Designing a minibinder for a B12-binding domain

The site on this target, a B12-binding domain-containing protein, mixes nonpolar side chains and glycines with acidic and basic residues. Covering such a surface displaces water, which is favorable around hydrocarbon but costly for any polar group left without a partner.

Target sequence: MSQSKERAAIKVLIAKPGLDGHDVGAKLVGRALAEAGMTVCYSGLKRSPEQIAERAAAEGVDVVGLSIMSGAHLPLAQGALSALQARGLSHLPLVVGGVIPEKDREPLLALGVAAVFPVGTPFEEIVKAIEGLVGDAKGGRTAR

Starting binder, 68 residues: SSFLLWLVMFFRFMRRRAAARAGEPPPDDSGPPDQVTEAEMLRFFRAVGQDDAVDPVRDFFAEEARRQ

Computed backbone of the complex, before any changes:
């Protein structure tokens, strides 16, 4: 346990795909993650899933997070997962936050989204979940 | 609104971390979130010298104004 905590800081890409121009939620999450010791990259507004995957590869991130307020979270999450797969990055956890109705949690998880953080999720909970997802992914590396 | 709730949760998260850094008891977060105002949040961030945290608060309210 203690040895796995000496790894490099978790690096998270936060993106707002589609035509969603509301980036305050993404900035709040990013600031909270940074306060918890993570390195945060922002992809900018209105990026396509392909642009998000390209940025994830270029930055060498550990997690991709989508902030979606538009209601298009299911198709945008599917697009991001497909774009990551096309670049050989299926191992990167994708998380989705924003205005996410509870009924859409299970469909998002079924697509392969690793965690869902609707507006209102406590920031400590988001931090711990991301730490766990990266620990699980990199834990396989340390467990060989 | 959902955004205001989340903004208040951010403010409370940051306030808890500031209290912990100062060695103080955690602040009382039991009140209704809709009673927390922009002015109260900005006053806090400015008073504790965390100007980096001011931008998300201002950006939220600027975006809300543009929706009208």
């Amino acid at each position: 346990m203690s040895q796995s905590k000496e790894r490099a800081a978790i690096k998270v890409l936060i993106a707002k795909p589609g035509l969603d121009g509301h980036d305050v939620g993404a900035k709040l999450v990013g600031r909270a993650l940074a306060e918890a010791g993570m390195t945060v990259c922002y992809s900018g507004l209105k990026r396509s899933p392909e642009q998000i995957a390209e940025r994830a590869a270029a930055e060498g991130v550990d997690v991709v997070g989508l902030s979606i307020m538009s209601g298009a979270h299911l198709p945008l999450a599917q697009g991001a997962l497909s774009a990551l797969q096309a670049r050989g990055l299926s191992h990167l956890p994708l998380v989705v936050g924003g205005v996410i109705p509870e009924k859409d949690r299970e469909p998002l998880l079924a697509l392969g989204v690793a965690a869902v953080f609707p507006v209102g999720t406590p920031f400590e909970e988001i931090v711990k979940a991301i730490e766990g997802l990266v620990g699980d992914a990199k834990g396989g590396r340390t467990a060989r | 609104s959902s955004f205001l709730l989340w903004l208040v949760m951010f403010f409370r998260f940051m306030r808890r971390r500031a209290a912990a850094r100062a060695g103080e008891p955690p602040p009382d977060d039991s009140g209704p979130p809709d009673q927390v105002t922009e002015a109260e949040m900005l006053r806090f961030f400015r008073a504790v010298g965390q100007d980096d945290a001011v931008d998300p608060v201002r950006d939220f309210f600027a975006e809300e104004a543009r929706r009208q």

Every structure and every effect on binding here is a computed estimate, presumably reasonable but not measured. Each candidate adds mutations to the parent, the best binder so far, and is compared with it.

1. Does the L7V and F10T candidate retain, exceed or fall short of the parent's binding? Prediction: It falls far short. In the parent's first helix, L7 rests on target L28, and F10 lies against target L28, R31 and F123. The candidate cannot be placed reliably. Both replacements are shorter and branch near the backbone, so they may weaken both the packing and the helix, though their effects cannot be separated.

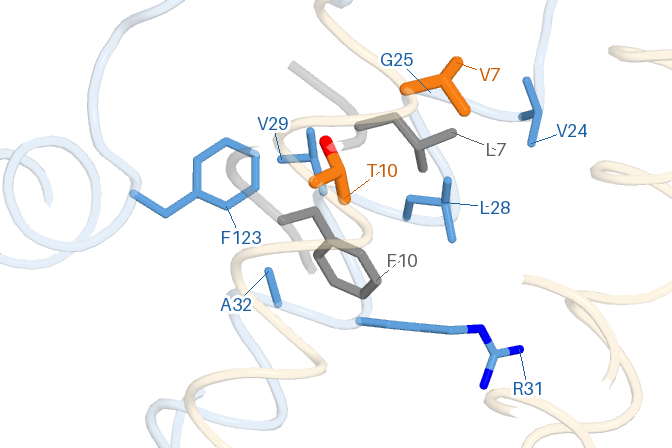
F10T and L7V, with old side chains gray and new ones orange, near target residues in blue, including L28, R31 and F123. The close-ups each come from a single predicted structure, whose polar contacts are dashed; a bond that most other predictions lack is treated as absent in the text.

2. How does the R17L candidate bind compared with the parent? Prediction: It binds more weakly. Binder R17 lies along target E35 and hydrogen bonds to its backbone. No dependable bound structure emerges with leucine, whose side chain cannot donate that bond, a likely reason for the decline.

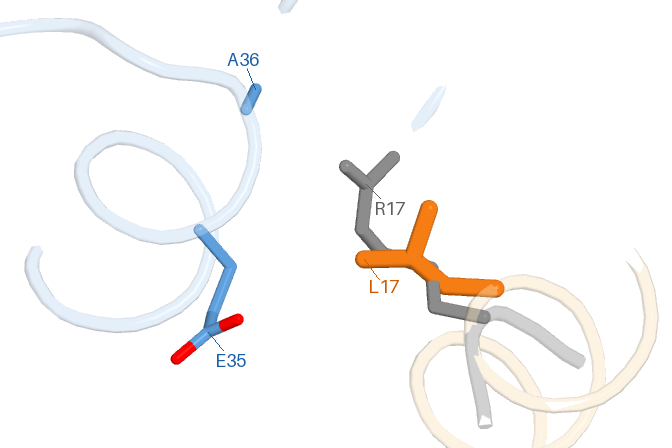
R17L beside target E35 and A36.

3. Is the F10Y candidate worse at binding than the parent? Prediction: Yes, far worse. Tyrosine adds only a hydroxyl to the ring that sits among target L28, R31 and F123. Burying that group without a partner could be costly, but the candidate's placement is too uncertain to confirm this.

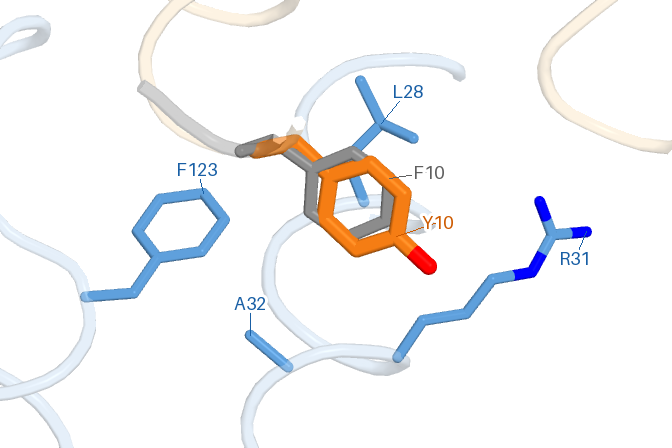
F10Y among target L28, R31, A32 and F123.

4. Does the W6K candidate match, surpass or trail the parent in binding? Prediction: It trails by a wide margin. Binder W6 covers target G25, V29, V119, G120 and F123 and hydrogen bonds to the backbone of target T121. The lysine version has no clear binding position, probably because a flexible, charged chain is a poor substitute for a broad ring on this nonpolar patch.

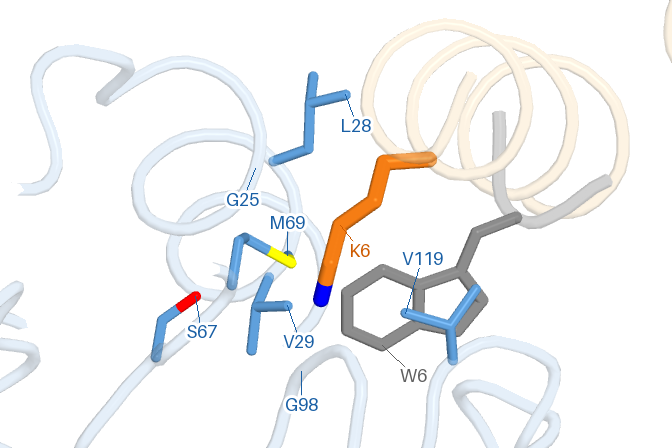
W6K near target G25, V29, M69, G98 and V119.

5. How well does the candidate with F13D and R21K bind relative to the parent? Prediction: It binds much more weakly. Binder F13 contacts target A32, E35, F123 and E124, while binder R21 forms a salt bridge with target E35. The new complex is uncertain. Lysine keeps the positive charge, whereas aspartate removes a ring and brings an acid near target glutamates, so F13D is the likelier cause, although it is not tested alone.

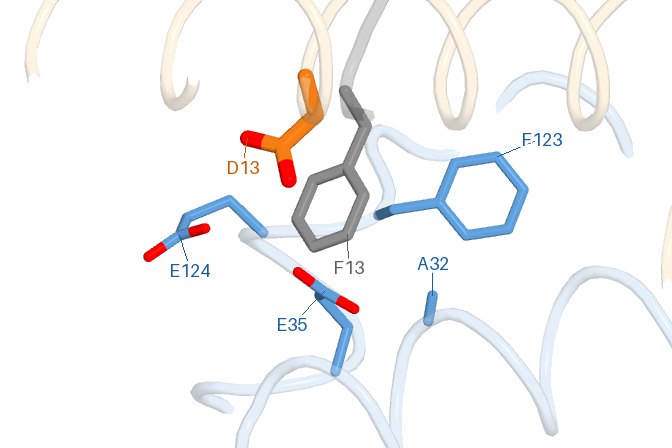
F13D overlaid on the parent's pose, with target A32, E35, F123 and E124.

6. Is the R21E candidate a poorer binder than the parent? Prediction: Yes, much poorer. The mutation reverses the charge that pairs with target E35, and no convincing complex results. Repulsion between the glutamates plausibly replaces the salt bridge.

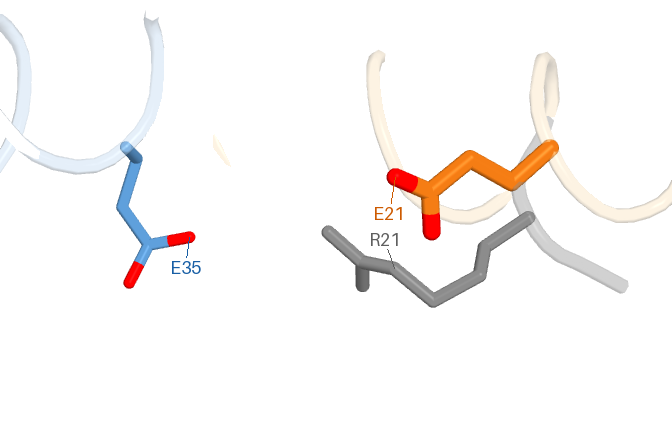
R21E beside target E35.

7. With S2W and M14E, does binding hold, rise or fall? Prediction: It falls steeply. In the parent, S2 only grazes target V119, and M14 lies across target R31 and E35. The candidate's contacts are unresolved. Glutamate may be repelled by target E35, or tryptophan may crowd the start of the binder helix, and either could contribute.

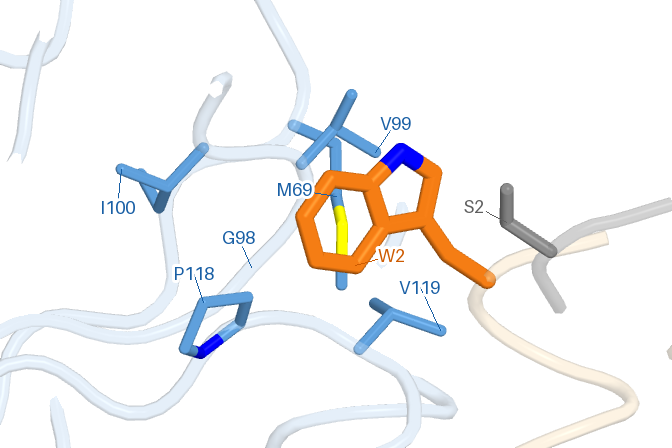
S2W overlaid on the parent's pose, near target M69, G98, V99 and V119.

8. How does binding change with F10K and R67H? Prediction: It becomes far weaker. Binder R67, in the third helix, has no lasting contact with the target, so suspicion falls on losing the ring against target L28, R31 and F123. That fits the earlier changes at binder position 10, though there is no reliable structure to check.

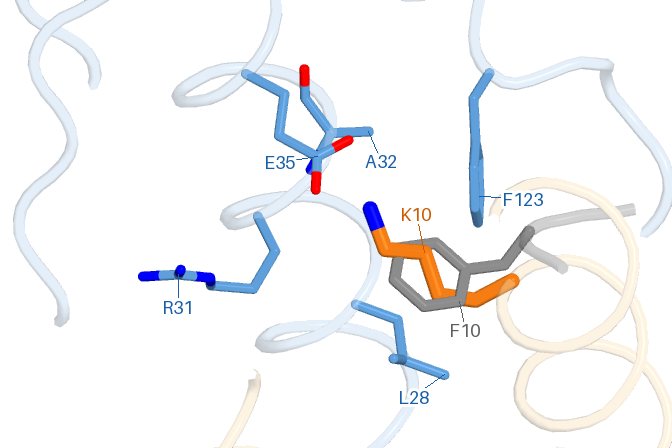
F10K among target L28, R31, A32, E35 and F123.

9. Is the F3Q and R66E candidate worse at binding than the parent? Prediction: No, they are comparable. Binder position 3 trades a faint contact with target V119 for one with target H22, and position 66 stays out of the interface. Binder L5 gains target V119 and G120, while binder W6 gains target M69 but loses G120 and the bond to T121. These shifts may offset one another, and the starting design remains the parent.

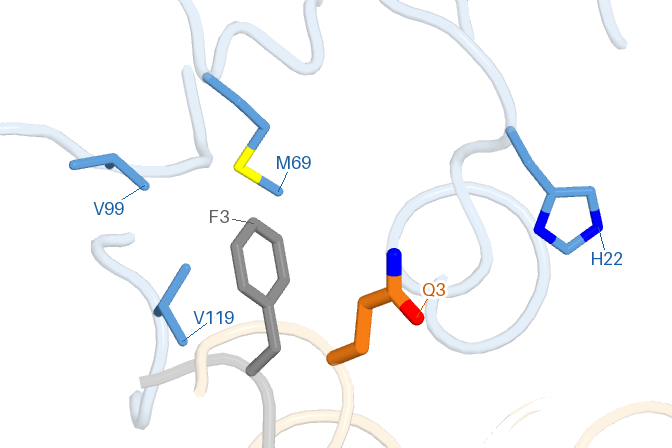
F3Q near target H22, M69, V99 and V119.

10. Does the W6Y and Q50D candidate retain, exceed or fall short of the parent's binding? Prediction: It far exceeds it. Binder Y6 keeps target G25, V29, V119 and F123 and adds M69, giving up G120 and the bond to T121. In a binder loop, D50 forms a salt bridge with target R31, where glutamine has no regular partner. Binder L5, F13 and R16 also gain target V119, V127 and E124, respectively, while binder M9 loses target P122. The smaller ring may seat the helix better and the charge pair may anchor the loop, but neither is isolated. Both mutations carry forward.

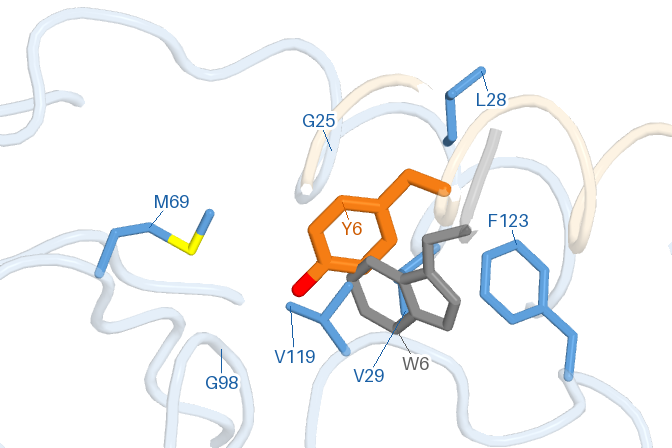
W6Y among target G25, V29, M69, G98, V119 and F123.

11. How does the D52E candidate bind compared with this new parent? Prediction: It binds about equally well. Binder D52, in the third helix, just brushes target R31, and the longer glutamate reaches it to form a salt bridge. The bridge may add little because binder D50 already pairs with that arginine. The mutation is not kept.

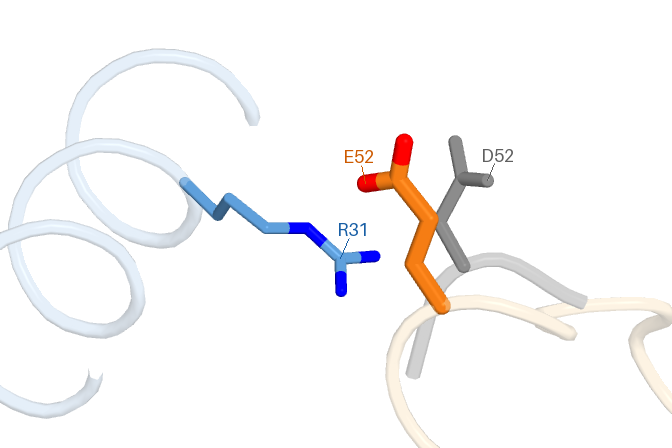
D52E beside target R31.

12. Is the P56T candidate worse at binding than the parent? Prediction: No, it is better. In this parent, P56 has no persistent target contact, and threonine only skims target V24. Elsewhere, binder F3 gains packing against target G25 and L28. The small direct contact explains little, but removing proline may let the third helix settle more favorably. This candidate becomes the parent.

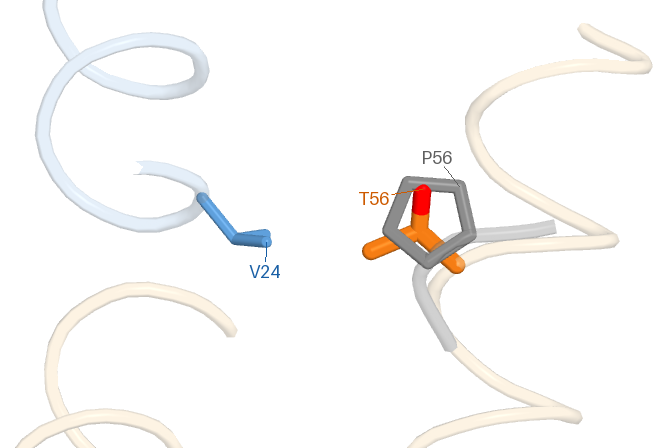
P56T beside target V24.

13. With binder T56 in place, does D52E preserve, improve or reduce binding? Prediction: It roughly preserves it. Aspartate and glutamate both make only marginal contact with target R31 here, so the extra length appears to offer nothing. The parent keeps D52.

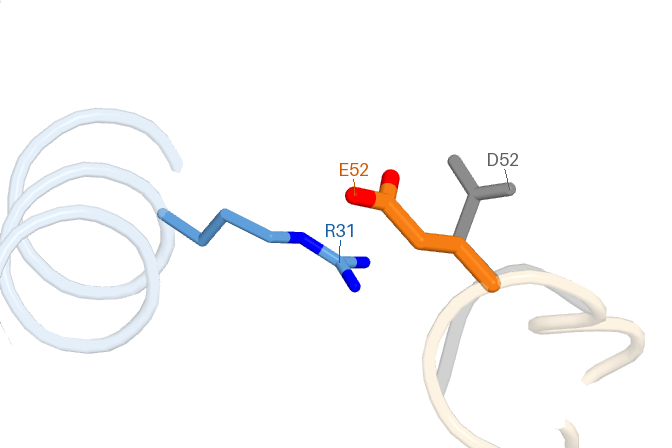
D52E near target R31.

14. How does the L7P and F13W candidate bind relative to the parent? Prediction: It binds more weakly. Binder W13 keeps the phenylalanine's contacts and adds target A36 and a hydrogen bond to the backbone of target A32, while binder P7 meets target L28 more fully than leucine does. Other contacts form too, but binder S2 loses target V119, and binder F3 loses target V24 and G25. Proline lacks the backbone NH that a helix uses, so distortion near the binder's N terminus may outweigh the gains. The effect of W13 alone is unknown.

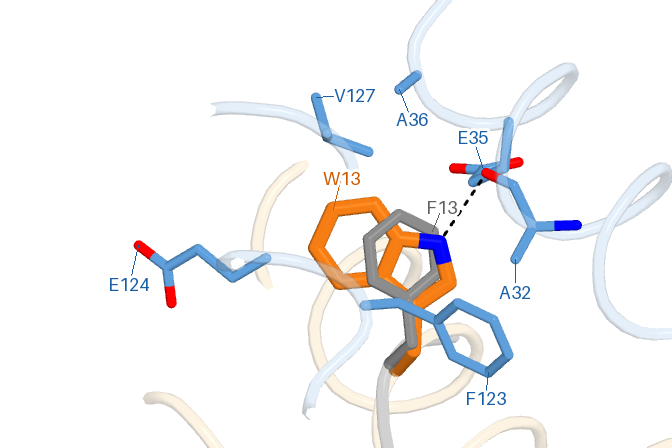
F13W among target A32, E35, A36, F123, E124 and V127.

15. Is the F10V and F13N candidate a weaker binder than the parent? Prediction: Yes, far weaker. The parent's rings sit a helical turn apart, share target F123 and together span target L28 to V127. The candidate has no trustworthy bound arrangement. Small valine and polar asparagine probably leave this central surface poorly covered.

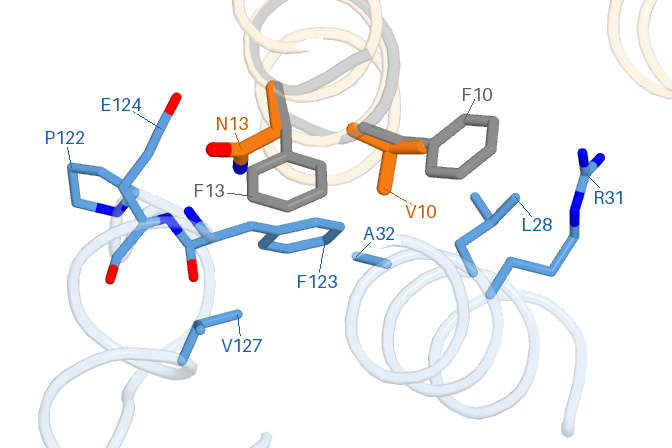
F13N and F10V overlaid on the parent's pose, near target L28, R31, A32, F123 and V127.

16. Does the S2Y and D52Q candidate equal, beat or trail the parent in binding? Prediction: It about equals it. Binder Y2 reaches beyond target V119 to M69 and V99, and binder Q52 rests against target R31. However, binder F3 leaves target G25 and L28, and binder R17 gains target A36 but loses its bond to the backbone of E35. Gains and losses seem to cancel, and neither mutation is kept.

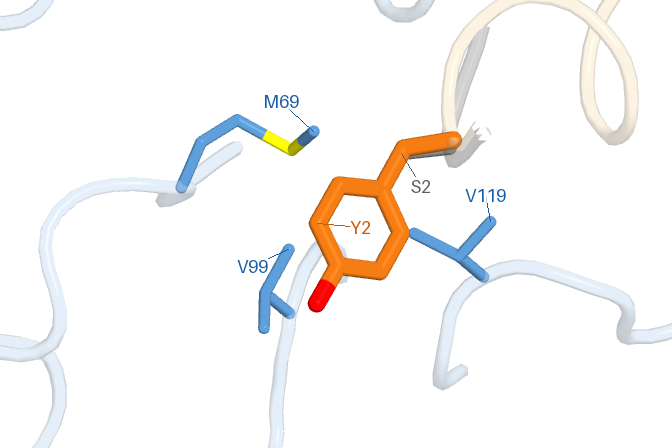
S2Y near target M69, V99 and V119.

17. How does the F3P and F60V candidate bind compared with the parent? Prediction: It binds more tightly. Binder position 3 gives up target V24, G25 and L28, while binder V60 settles on target V24, which F60 does not steadily reach. Binder D52 now forms salt bridges with target K27 and R31, and binder T56 hydrogen bonds to K27, though binder M9 loses target T121. Removing the bulky rings may let the third helix move closer, and proline is generally easier to accommodate in a helix's first turn than deeper in. The mutations share the credit and both carry forward.

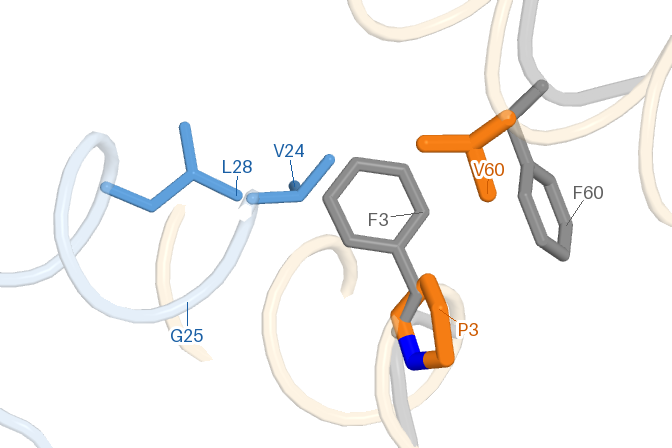
F3P and F60V near target V24, G25 and L28.

18. Is the M9A and F10Y candidate worse at binding than the parent? Prediction: Yes, worse. Binder A9 keeps target F123 but loses G120, while binder Y10 retains the ring's contacts with target L28, R31, A32 and F123. Binder L5 also loses target G120, and the bridges from binder D50 to target R31 and binder D52 to target K27 disappear. Tyrosine fits here, but its hydroxyl may unsettle its surroundings, consistent with candidate 3. The shorter alanine may also contribute, and neither mutation is kept.

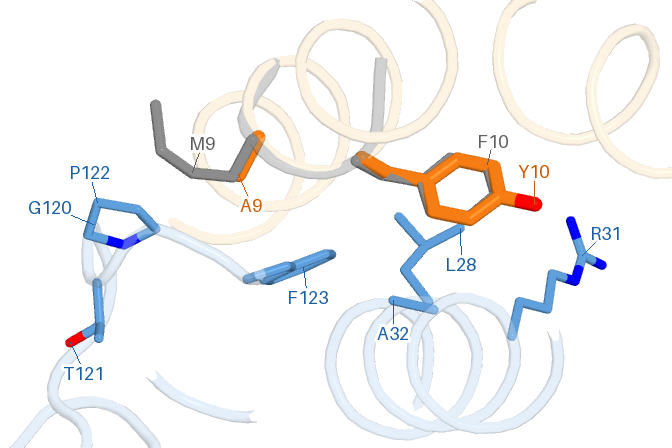
F10Y and M9A near target L28, R31, A32, G120 and F123.

The best design overall is candidate 17, which carries F3P, W6Y, Q50D, P56T and F60V and is predicted to bind far better than the start.

Final sequence: SSPLLYLVMFFRFMRRRAAARAGEPPPDDSGPPDQVTEAEMLRFFRAVGDDDAVDTVRDVFAEEARRQ

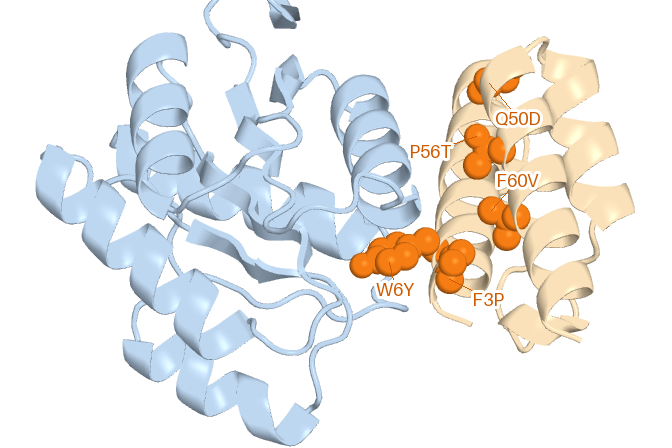
The whole final complex, with the target pale blue, the binder pale orange and side chains that differ from the start as orange spheres.

The predictions favor a binder whose first helix lays aromatic rings around target F123. Binder position 6 suits tyrosine, which in the final model covers target G25, V29, M69 and V119 and hydrogen bonds to the backbone of G98. Phenylalanine is favored at binder positions 10 and 13, although 13 is only ever changed alongside another position. Binder L5, L7 and M9 add nonpolar packing around these rings.

At the edges, the predictions favor complementary charge: binder R17 and R21 toward target E35, binder R16 toward target E124, and binder D50 and D52 toward the basic patch of target K27 and R31. Threonine suits binder position 56, and valine at 60, together with proline at 3, suits the region around target V24.

The predictions argue against small or charged replacements for the central rings, a hydroxyl at binder position 10, leucine at 17, an acid at 21 and probably proline deep in the first helix. Extra contacts, such as those from larger side chains at binder positions 2 and 52, do not by themselves bring tighter predicted binding.